Biochemist: The starting design is a 125-residue nanobody against an AlpA family phage regulatory protein from Rhodobacterales.

The target sequence, possibly one domain of the protein, is: MQPKQTPTLRLIDRWAVIDRLGISESTLERMMVREVDFPQPRRISSRSIRWLEHEVDAYSRKLETVDYFGEDD

The nanobody starts as: EVQLVESGGGLVEAGGSLRLSCVASGLIFGRVDMAWFRQVPGQEREFVSHISKDGSYTYYADSVKGRFTISRDNAKNAMYLQMNELKPDDTAVYYCAAGLIFRASPTSAGYYLFWGQGTQVTVSS

Folding the sequences together gives this model.
């Protein structure tokens, strides 16, 4: 059983999300609207959105390893 | 693939009404802002109206404010434009757009990642 911890409530901008996931801005934009499990941002002002850091990190931890001889990746 | 398909265009007399529809597929509709743009041949696309992804915020170009109403039904993956008190100046091809390109303004065509093919609206005098 995993010990209970309070998640970090740090908010990160899109540049930090891009950097952590190693993706392009275009890829981020497409993933946000096409992938059900992709973390969704929060609006903090009329022109500013942020992601919860722990939701982005949790997404990274759920990614499956690929076949080492990866035919389709 | 993402597809946006407009319908409901046609010929109408000045003072009349039309309702445009846009049906989306290939994306999670509740995650995109939506807009209508229009274009007259030889001119740049003109912003008409915007609606936020949850429908809580709407915005209209001054030329259509009070006459046009944008709405969306996320259960049907659809957006609508009710156009009342139509004028000959409203004649154009109307485009459905979906997006969230971060650095652009929602009133700019550059904000929108996906576009429909357009539907012709012709308002006769």
């Amino acid at each position: 059983m995993q010990p209970k911890q309070t998640p970090t409530l740090r908010l990160i901008d899109r540049w930090a999300v891009i950097d952590r996931l190693g993706i392009s801005e275009s890829t981020l934009e497409r993933m946000m609207v096409r992938e059900v499990d992709f973390p969704q941002p929060r609006r903090i002002s009329s022109r500013s959105i942020r992601w919860l850091e722990h939701e982005v990190d949790a997404y990274s931890r759920k990614l499956e390893t690929v076949d080492y001889f990866g035919e389709d990746d | 693939e993402v597809q946006l398909v407009e319908s409901g265009g046609g010929l109408v007399e000045a003072g009349g009404s039309l309702r445009l529809s846009c049906v989306a597929s290939g994306l999670i509709f509740g995650r995109v802002d939506m807009a209508w743009f229009r274009q007259v041949p030889g001119q740049e696309r003109e912003f008409v109206s915007h609606i936020s992804k949850d429908g809580s915020y709407t915005y209209y170009a001054d030329s259509v404010k009070g006459r046009f109403t944008i709405s969306r039904d996320n259960a049907k993956n659809a957006m609508y434009l009710q156009m009342n008190e139509l004028k000959p100046d409203d004649t154009a091809v109307y485009y459905c757009a979906a997006g969230l390109i971060f650095r652009a303004s929602p009133t700019s065509a550059g904000y929108y990642l996906f576009w429909g093919q357009g539907t012709q609206v012709t308002v006769s005098s």

How does it sit, numbering each chain sequentially rather than by an antibody scheme?

Structural biologist: Every structure and outcome here is computed, not measured. The binder's CDR1 gathers around target V33: I28 makes a backbone-to-backbone hydrogen bond with it, V32 rests against it, and R31 hydrogen bonds to the nearby backbone of target M32, E35 and V36. In CDR3, F102 lies across target R14, E25, L28, E29, M32, I49 and W51. Binder R103 forms a salt bridge with target E25 but sits near the like-charged R14.

Biochemist: Which way does affinity move with three binder mutations, R to H at position 31, L to K at 100 and R to D at 103?

Structural biologist: Downward, in the prediction, so the start remains the incumbent. The candidate has no reliable pose to inspect. Histidine probably cannot reproduce R31's backbone hydrogen bonds, and aspartate would put a negative charge near target E25, but their effects can't be separated from the lysine's.

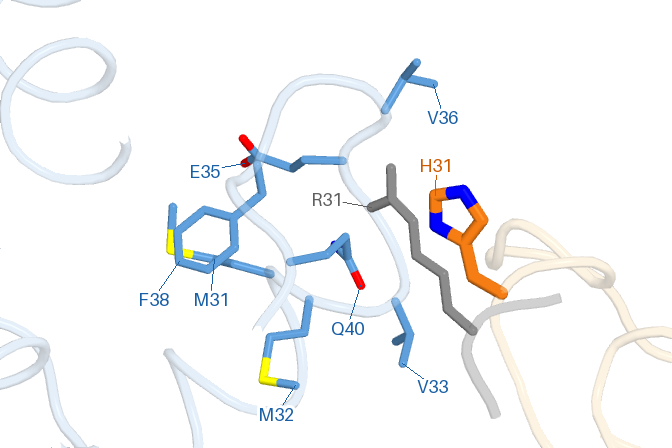
R to H at binder position 31 near target M32, V33, E35 and V36, with the old side chain gray, the new one orange and target residues blue. The close-ups each come from a single predicted structure, whose polar contacts are dashed; some don't hold up in repeat predictions, and the text doesn't count them.

Biochemist: Could you tell me whether Y to S at position 57, F to Y at 102 and R to K at 103 improve affinity?

Structural biologist: Yes, predicted affinity improves, and this candidate becomes the incumbent. Position 57, in CDR2, makes no consistent contact either way. Binder Y102 keeps only target R14 and I49 as packing partners, while K103 gives up the salt bridge and just grazes target R14 and R47. Less repulsion from R14 may help, but these sparser contacts don't readily explain the gain.

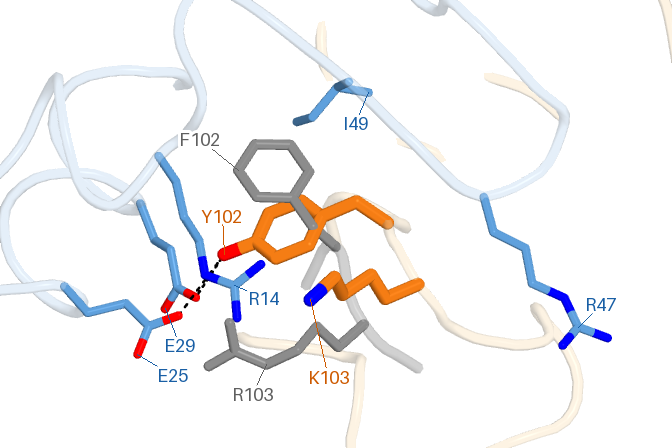
F to Y at position 102 and R to K at 103 near target R14, E25, R47 and I49, with the old binder laid onto the new pose.

Biochemist: Are G to A at position 26, V to F at 32 and L to F at 100 bad news for binding?

Structural biologist: Yes, very bad news for predicted binding. In the incumbent, G26's backbone hydrogen bonds to target R34, and both V32 and L100 touch target V33. Two phenylalanines might crowd that spot, though no dependable pose emerges to show it.

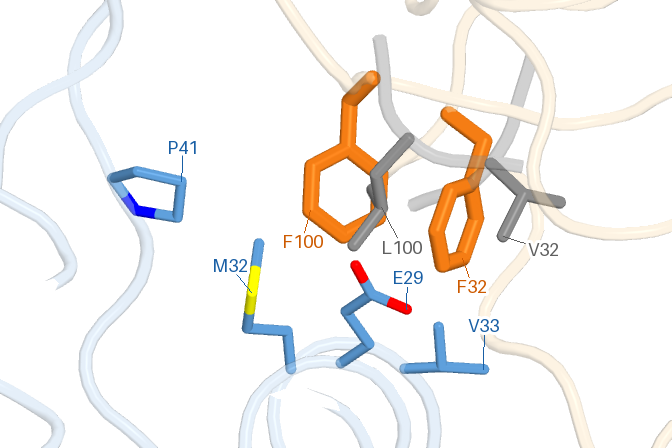
L to F at position 100 and V to F at 32, beside target E29, M32 and V33.

Biochemist: What consequence do V to L at position 32, I to V at 101 and Y back to F at 102 have?

Structural biologist: Modelled binding becomes weaker. Binder L32 still touches target V33, and F102 regains its broad starting contacts. However, position 101 trades a backbone hydrogen bond to target R43 for contact with E29, and binder F114 leaves target V33. Those losses may outweigh the ring's extra packing.

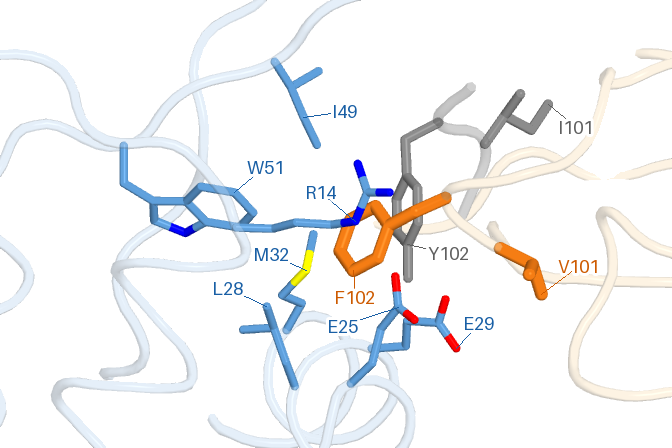
Y to F at position 102 and I to V at 101 near target R14, E29, M32 and W51, with the old binder laid onto the new pose.

Biochemist: Where does affinity go with L to F at position 27 and I to D at 101?

Structural biologist: Upward, as computed, and both mutations carry forward. In CDR1, L27 only brushes target V33 and R34, whereas F27 settles against V33. Binder D101 replaces the backbone hydrogen bond to target R43 with a salt bridge, a natural pairing of opposite charges. Elsewhere, binder Y102 gains target M32, and K103 pairs with target E29. Either mutation, or both, could be responsible.

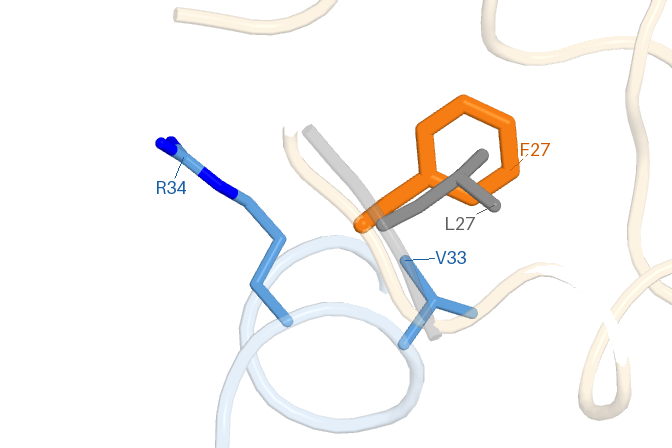
L to F at position 27, beside target V33 and R34.

Biochemist: Does affinity improve with R to Q at position 31, V to I at 32 and L to R at 113?

Structural biologist: No, predicted affinity drops sharply, and the candidate can't be placed with confidence. Glutamine lacks the reach and charge that R31 offers the target backbone. Binder L113 lies against target E29, so arginine there sounds attractive, but any benefit fails to rescue this combination.

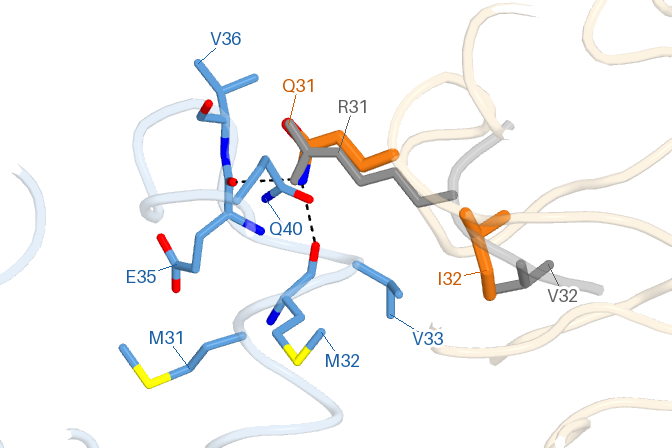
R to Q at position 31 and V to I at 32, near target M32, V33, E35 and V36.

Biochemist: Is it bad news to change D to G at position 101 and L to H at 113?

Structural biologist: Yes, binding is predicted to weaken. Glycine makes a backbone hydrogen bond to target R43 but cannot form the salt bridge, and histidine only skims target E29, where leucine packs. Both losses plausibly contribute.

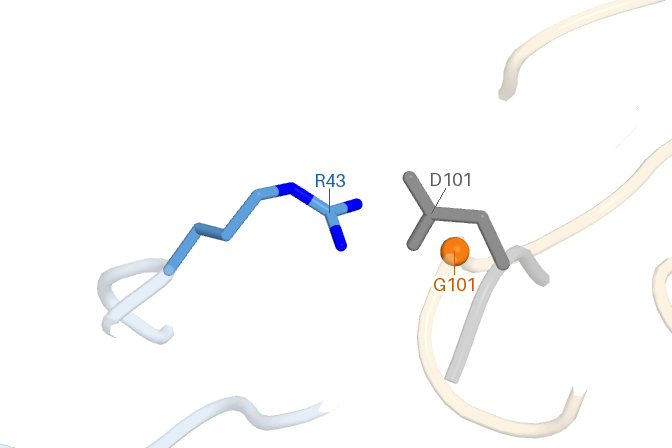
D to G at position 101, beside target R43.

Biochemist: What happens to binding with L to P at position 100, P to H at 106 and F to L at 114?

Structural biologist: It becomes much weaker in the prediction, with no trustworthy pose. In the incumbent's CDR3, L100 contacts target E29, M32 and V33, F114 also meets V33, and P106 has no lasting contact. Moving a proline could reshape the loop, and losing the ring could loosen the packing, but this candidate can't tell us which matters.

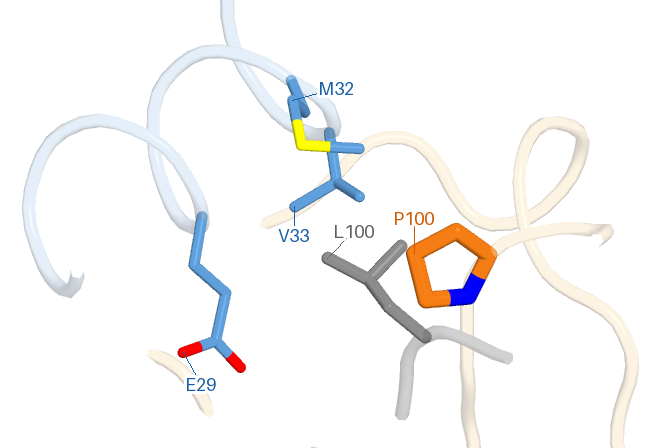
L to P at position 100, beside target E29, M32 and V33.

Biochemist: Which direction does affinity take with G to Y at position 26, R to A at 31 and F to Y at 114?

Structural biologist: Steeply downward, as modelled, and the placement becomes uncertain. Alanine has nothing to replace R31's hydrogen bonds or its long contact surface with target V33, V36 and Q40. The tyrosines might also fit poorly beside target R34 and V33.

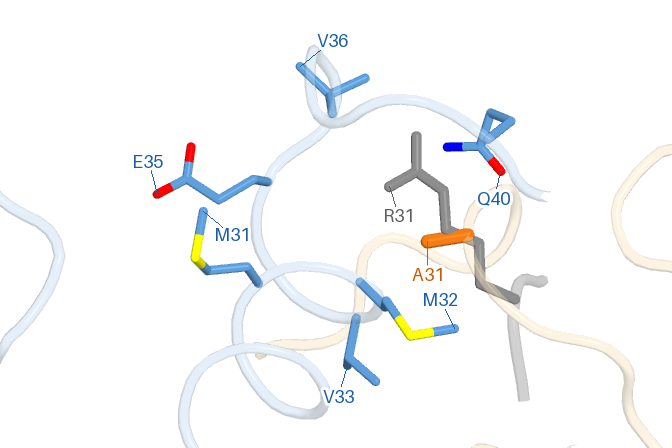
R to A at position 31, near target M32, V33, E35, V36 and Q40.

Biochemist: Do R to Q at position 31 and A to V at 104 improve affinity?

Structural biologist: No, computed affinity falls a long way, without a convincing pose. Binder A104 scarcely reaches target R47, so losing R31's hydrogen bonds is the likelier cause, although valine could also disturb CDR3.

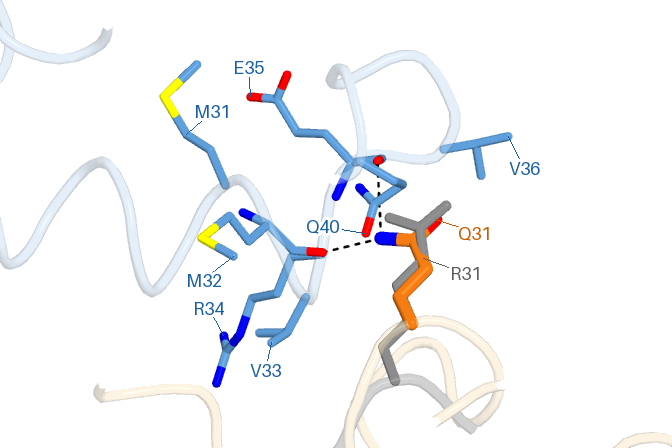
R to Q at position 31, near target M32, V33, R34, E35 and V36.

Biochemist: Would R to P at position 31 and S to N at 105 be bad news?

Structural biologist: Yes, predicted binding is far worse, and no pose is reliable. Binder S105 is marginal, just brushing target R47. Proline removes arginine's hydrogen-bonding group and constrains the CDR1 backbone, which I suspect matters more.

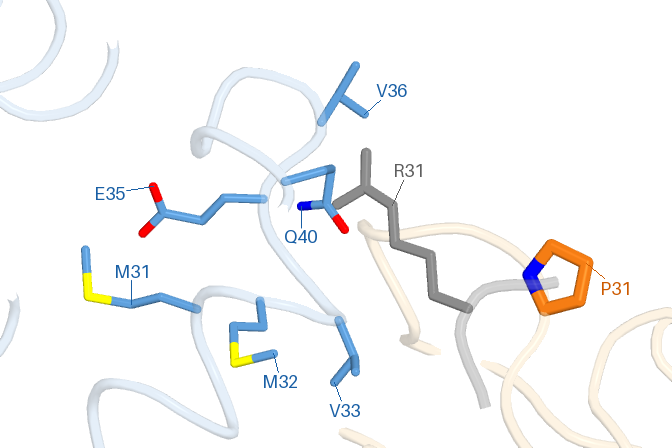
R to P at position 31 near target M32, E35 and V36, with the candidate laid onto the incumbent's pose.

Biochemist: What follows from F to R at position 27, R to N at 31 and F to Y at 114?

Structural biologist: Expected binding becomes much weaker, with no clear placement. All three incumbent residues touch target V33, whose hydrocarbon side chain offers new polar groups no partner. Asparagine is probably too short to stand in for R31, and an arginine at 27 doesn't compensate here.

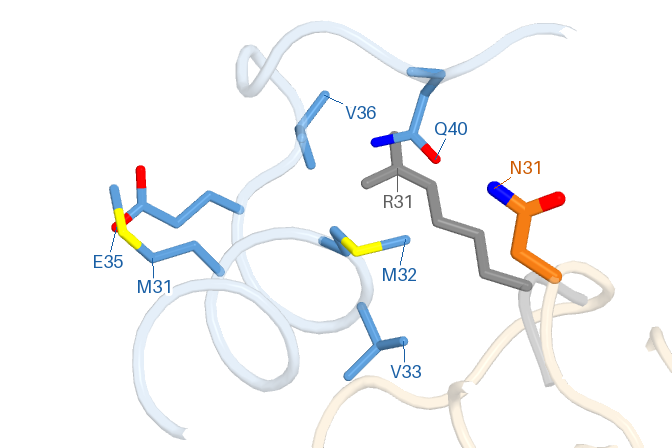
R to N at position 31 near target M32, V33, E35 and V36, with the candidate laid onto the incumbent's pose.

Biochemist: Which way does affinity move with L to P at position 100, A to S at 104 and L to I at 113?

Structural biologist: Upward, by prediction, making this the incumbent. Binder P100 keeps leucine's contacts with target E29, M32 and V33, so proline is tolerated, and its earlier failure probably involves the accompanying mutations. Binder I113 touches target R30 as well as E29, while S104 loses the faint contact with target R47. Binder Y102 exchanges a hydrogen bond to target E29 for one to E25, packs there too, and gains a backbone hydrogen bond with target R14. The loop may be better seated, though no single mutation can take the credit.

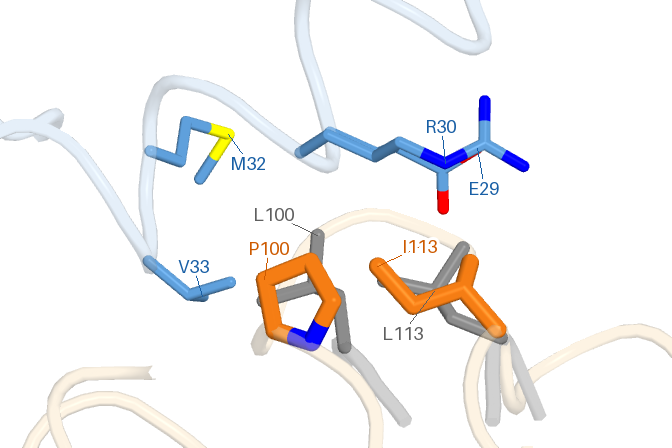
L to P at position 100 and L to I at 113, beside target E29, R30, M32 and V33.

Biochemist: Is affinity improved by G to S at position 26, F to W at 27 and D to L at 101?

Structural biologist: No, modelled affinity drops greatly, and the pose is unresolved. Leucine cannot keep D101's salt bridge with target R43, and the larger CDR1 residues may crowd target V33 and R34.

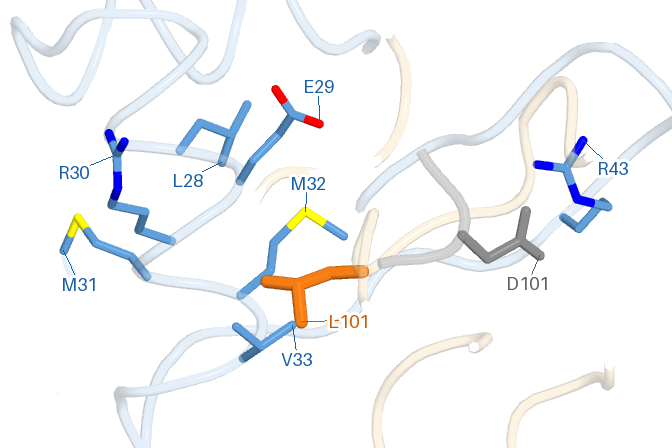
D to L at position 101 with target E29, M32 and R43, the candidate laid onto the incumbent's pose.

Biochemist: Are D to V at position 101, Y to F at 102 and I to L at 113 bad news?

Structural biologist: Yes, very bad news in the prediction. Valine has only a backbone hydrogen bond to target R43 in place of the salt bridge. Phenylalanine loses tyrosine's hydrogen bonds and touches just target E29, M32 and I49, while leucine gives up target R30. Binder P100 also leaves target M32 and V33, and framework V2 leaves target R34, suggesting a general loosening.

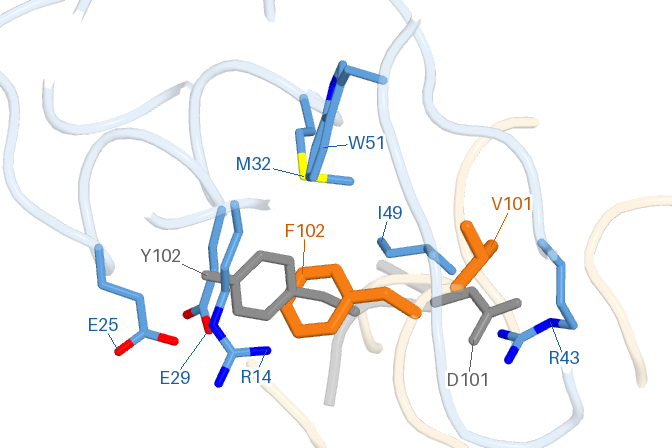
Y to F at position 102 and D to V at 101, near target R14, E25, R43 and I49.

Biochemist: What do D to T at position 101 and K to G at 103 do to binding?

Structural biologist: Predicted binding becomes much weaker. Both salt bridges disappear: threonine makes a backbone hydrogen bond to target R43, and glycine loses target E29 altogether. Binder Y102 also loses its hydrogen bonds to target R14 and E25, and P100 leaves target V33. I infer that the flanking charges help hold the tyrosine in place.

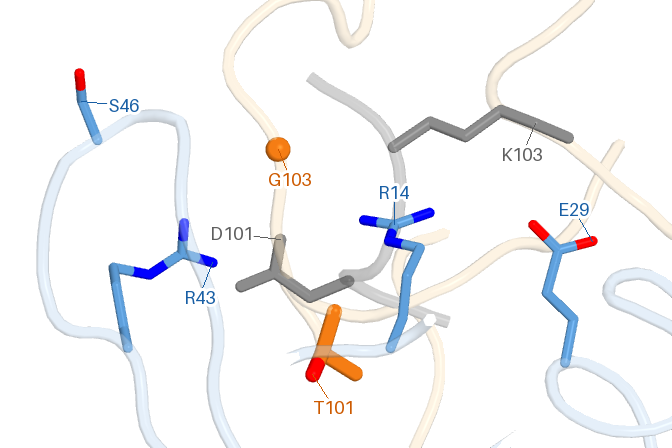
D to T at position 101 and K to G at 103, near target R14, E29 and R43.

Biochemist: Which design comes out best overall?

Structural biologist: The incumbent carrying F27, S57, P100, D101, Y102, K103, S104 and I113. Its predicted binding is far better than the start's, with moderate confidence in the interface.

Its sequence is: EVQLVESGGGLVEAGGSLRLSCVASGFIFGRVDMAWFRQVPGQEREFVSHISKDGSSTYYADSVKGRFTISRDNAKNAMYLQMNELKPDDTAVYYCAAGPDYKSSPTSAGYYIFWGQGTQVTVSS

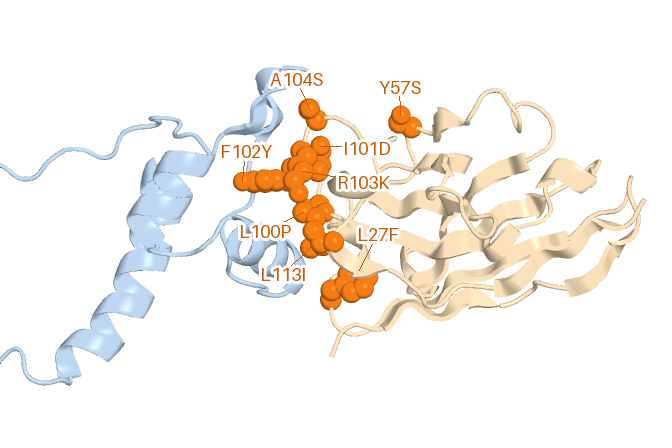
The whole final complex, with the target pale blue, the binder pale orange and side chains that differ from the start as orange spheres.

Biochemist: So what does this target want from a binder?

Structural biologist: The predictions favor a nonpolar cluster around target V33, supplied by binder F27, I28, V32, P100 and F114, with R31 reaching the neighboring target backbone. In CDR3, they favor an acid at 101 for target R43, a lysine at 103 for target E29, and between them a tyrosine that covers target L28, M32, I49 and W51 while hydrogen bonding to E25. An aliphatic residue at 113 suits target E29 and R30.

They argue against replacing R31, enlarging G26 or V32, changing F114, or stripping the charges and hydroxyl from binder positions 101 to 103. Because the mutations all come in groups, each of these single-position preferences remains an inference.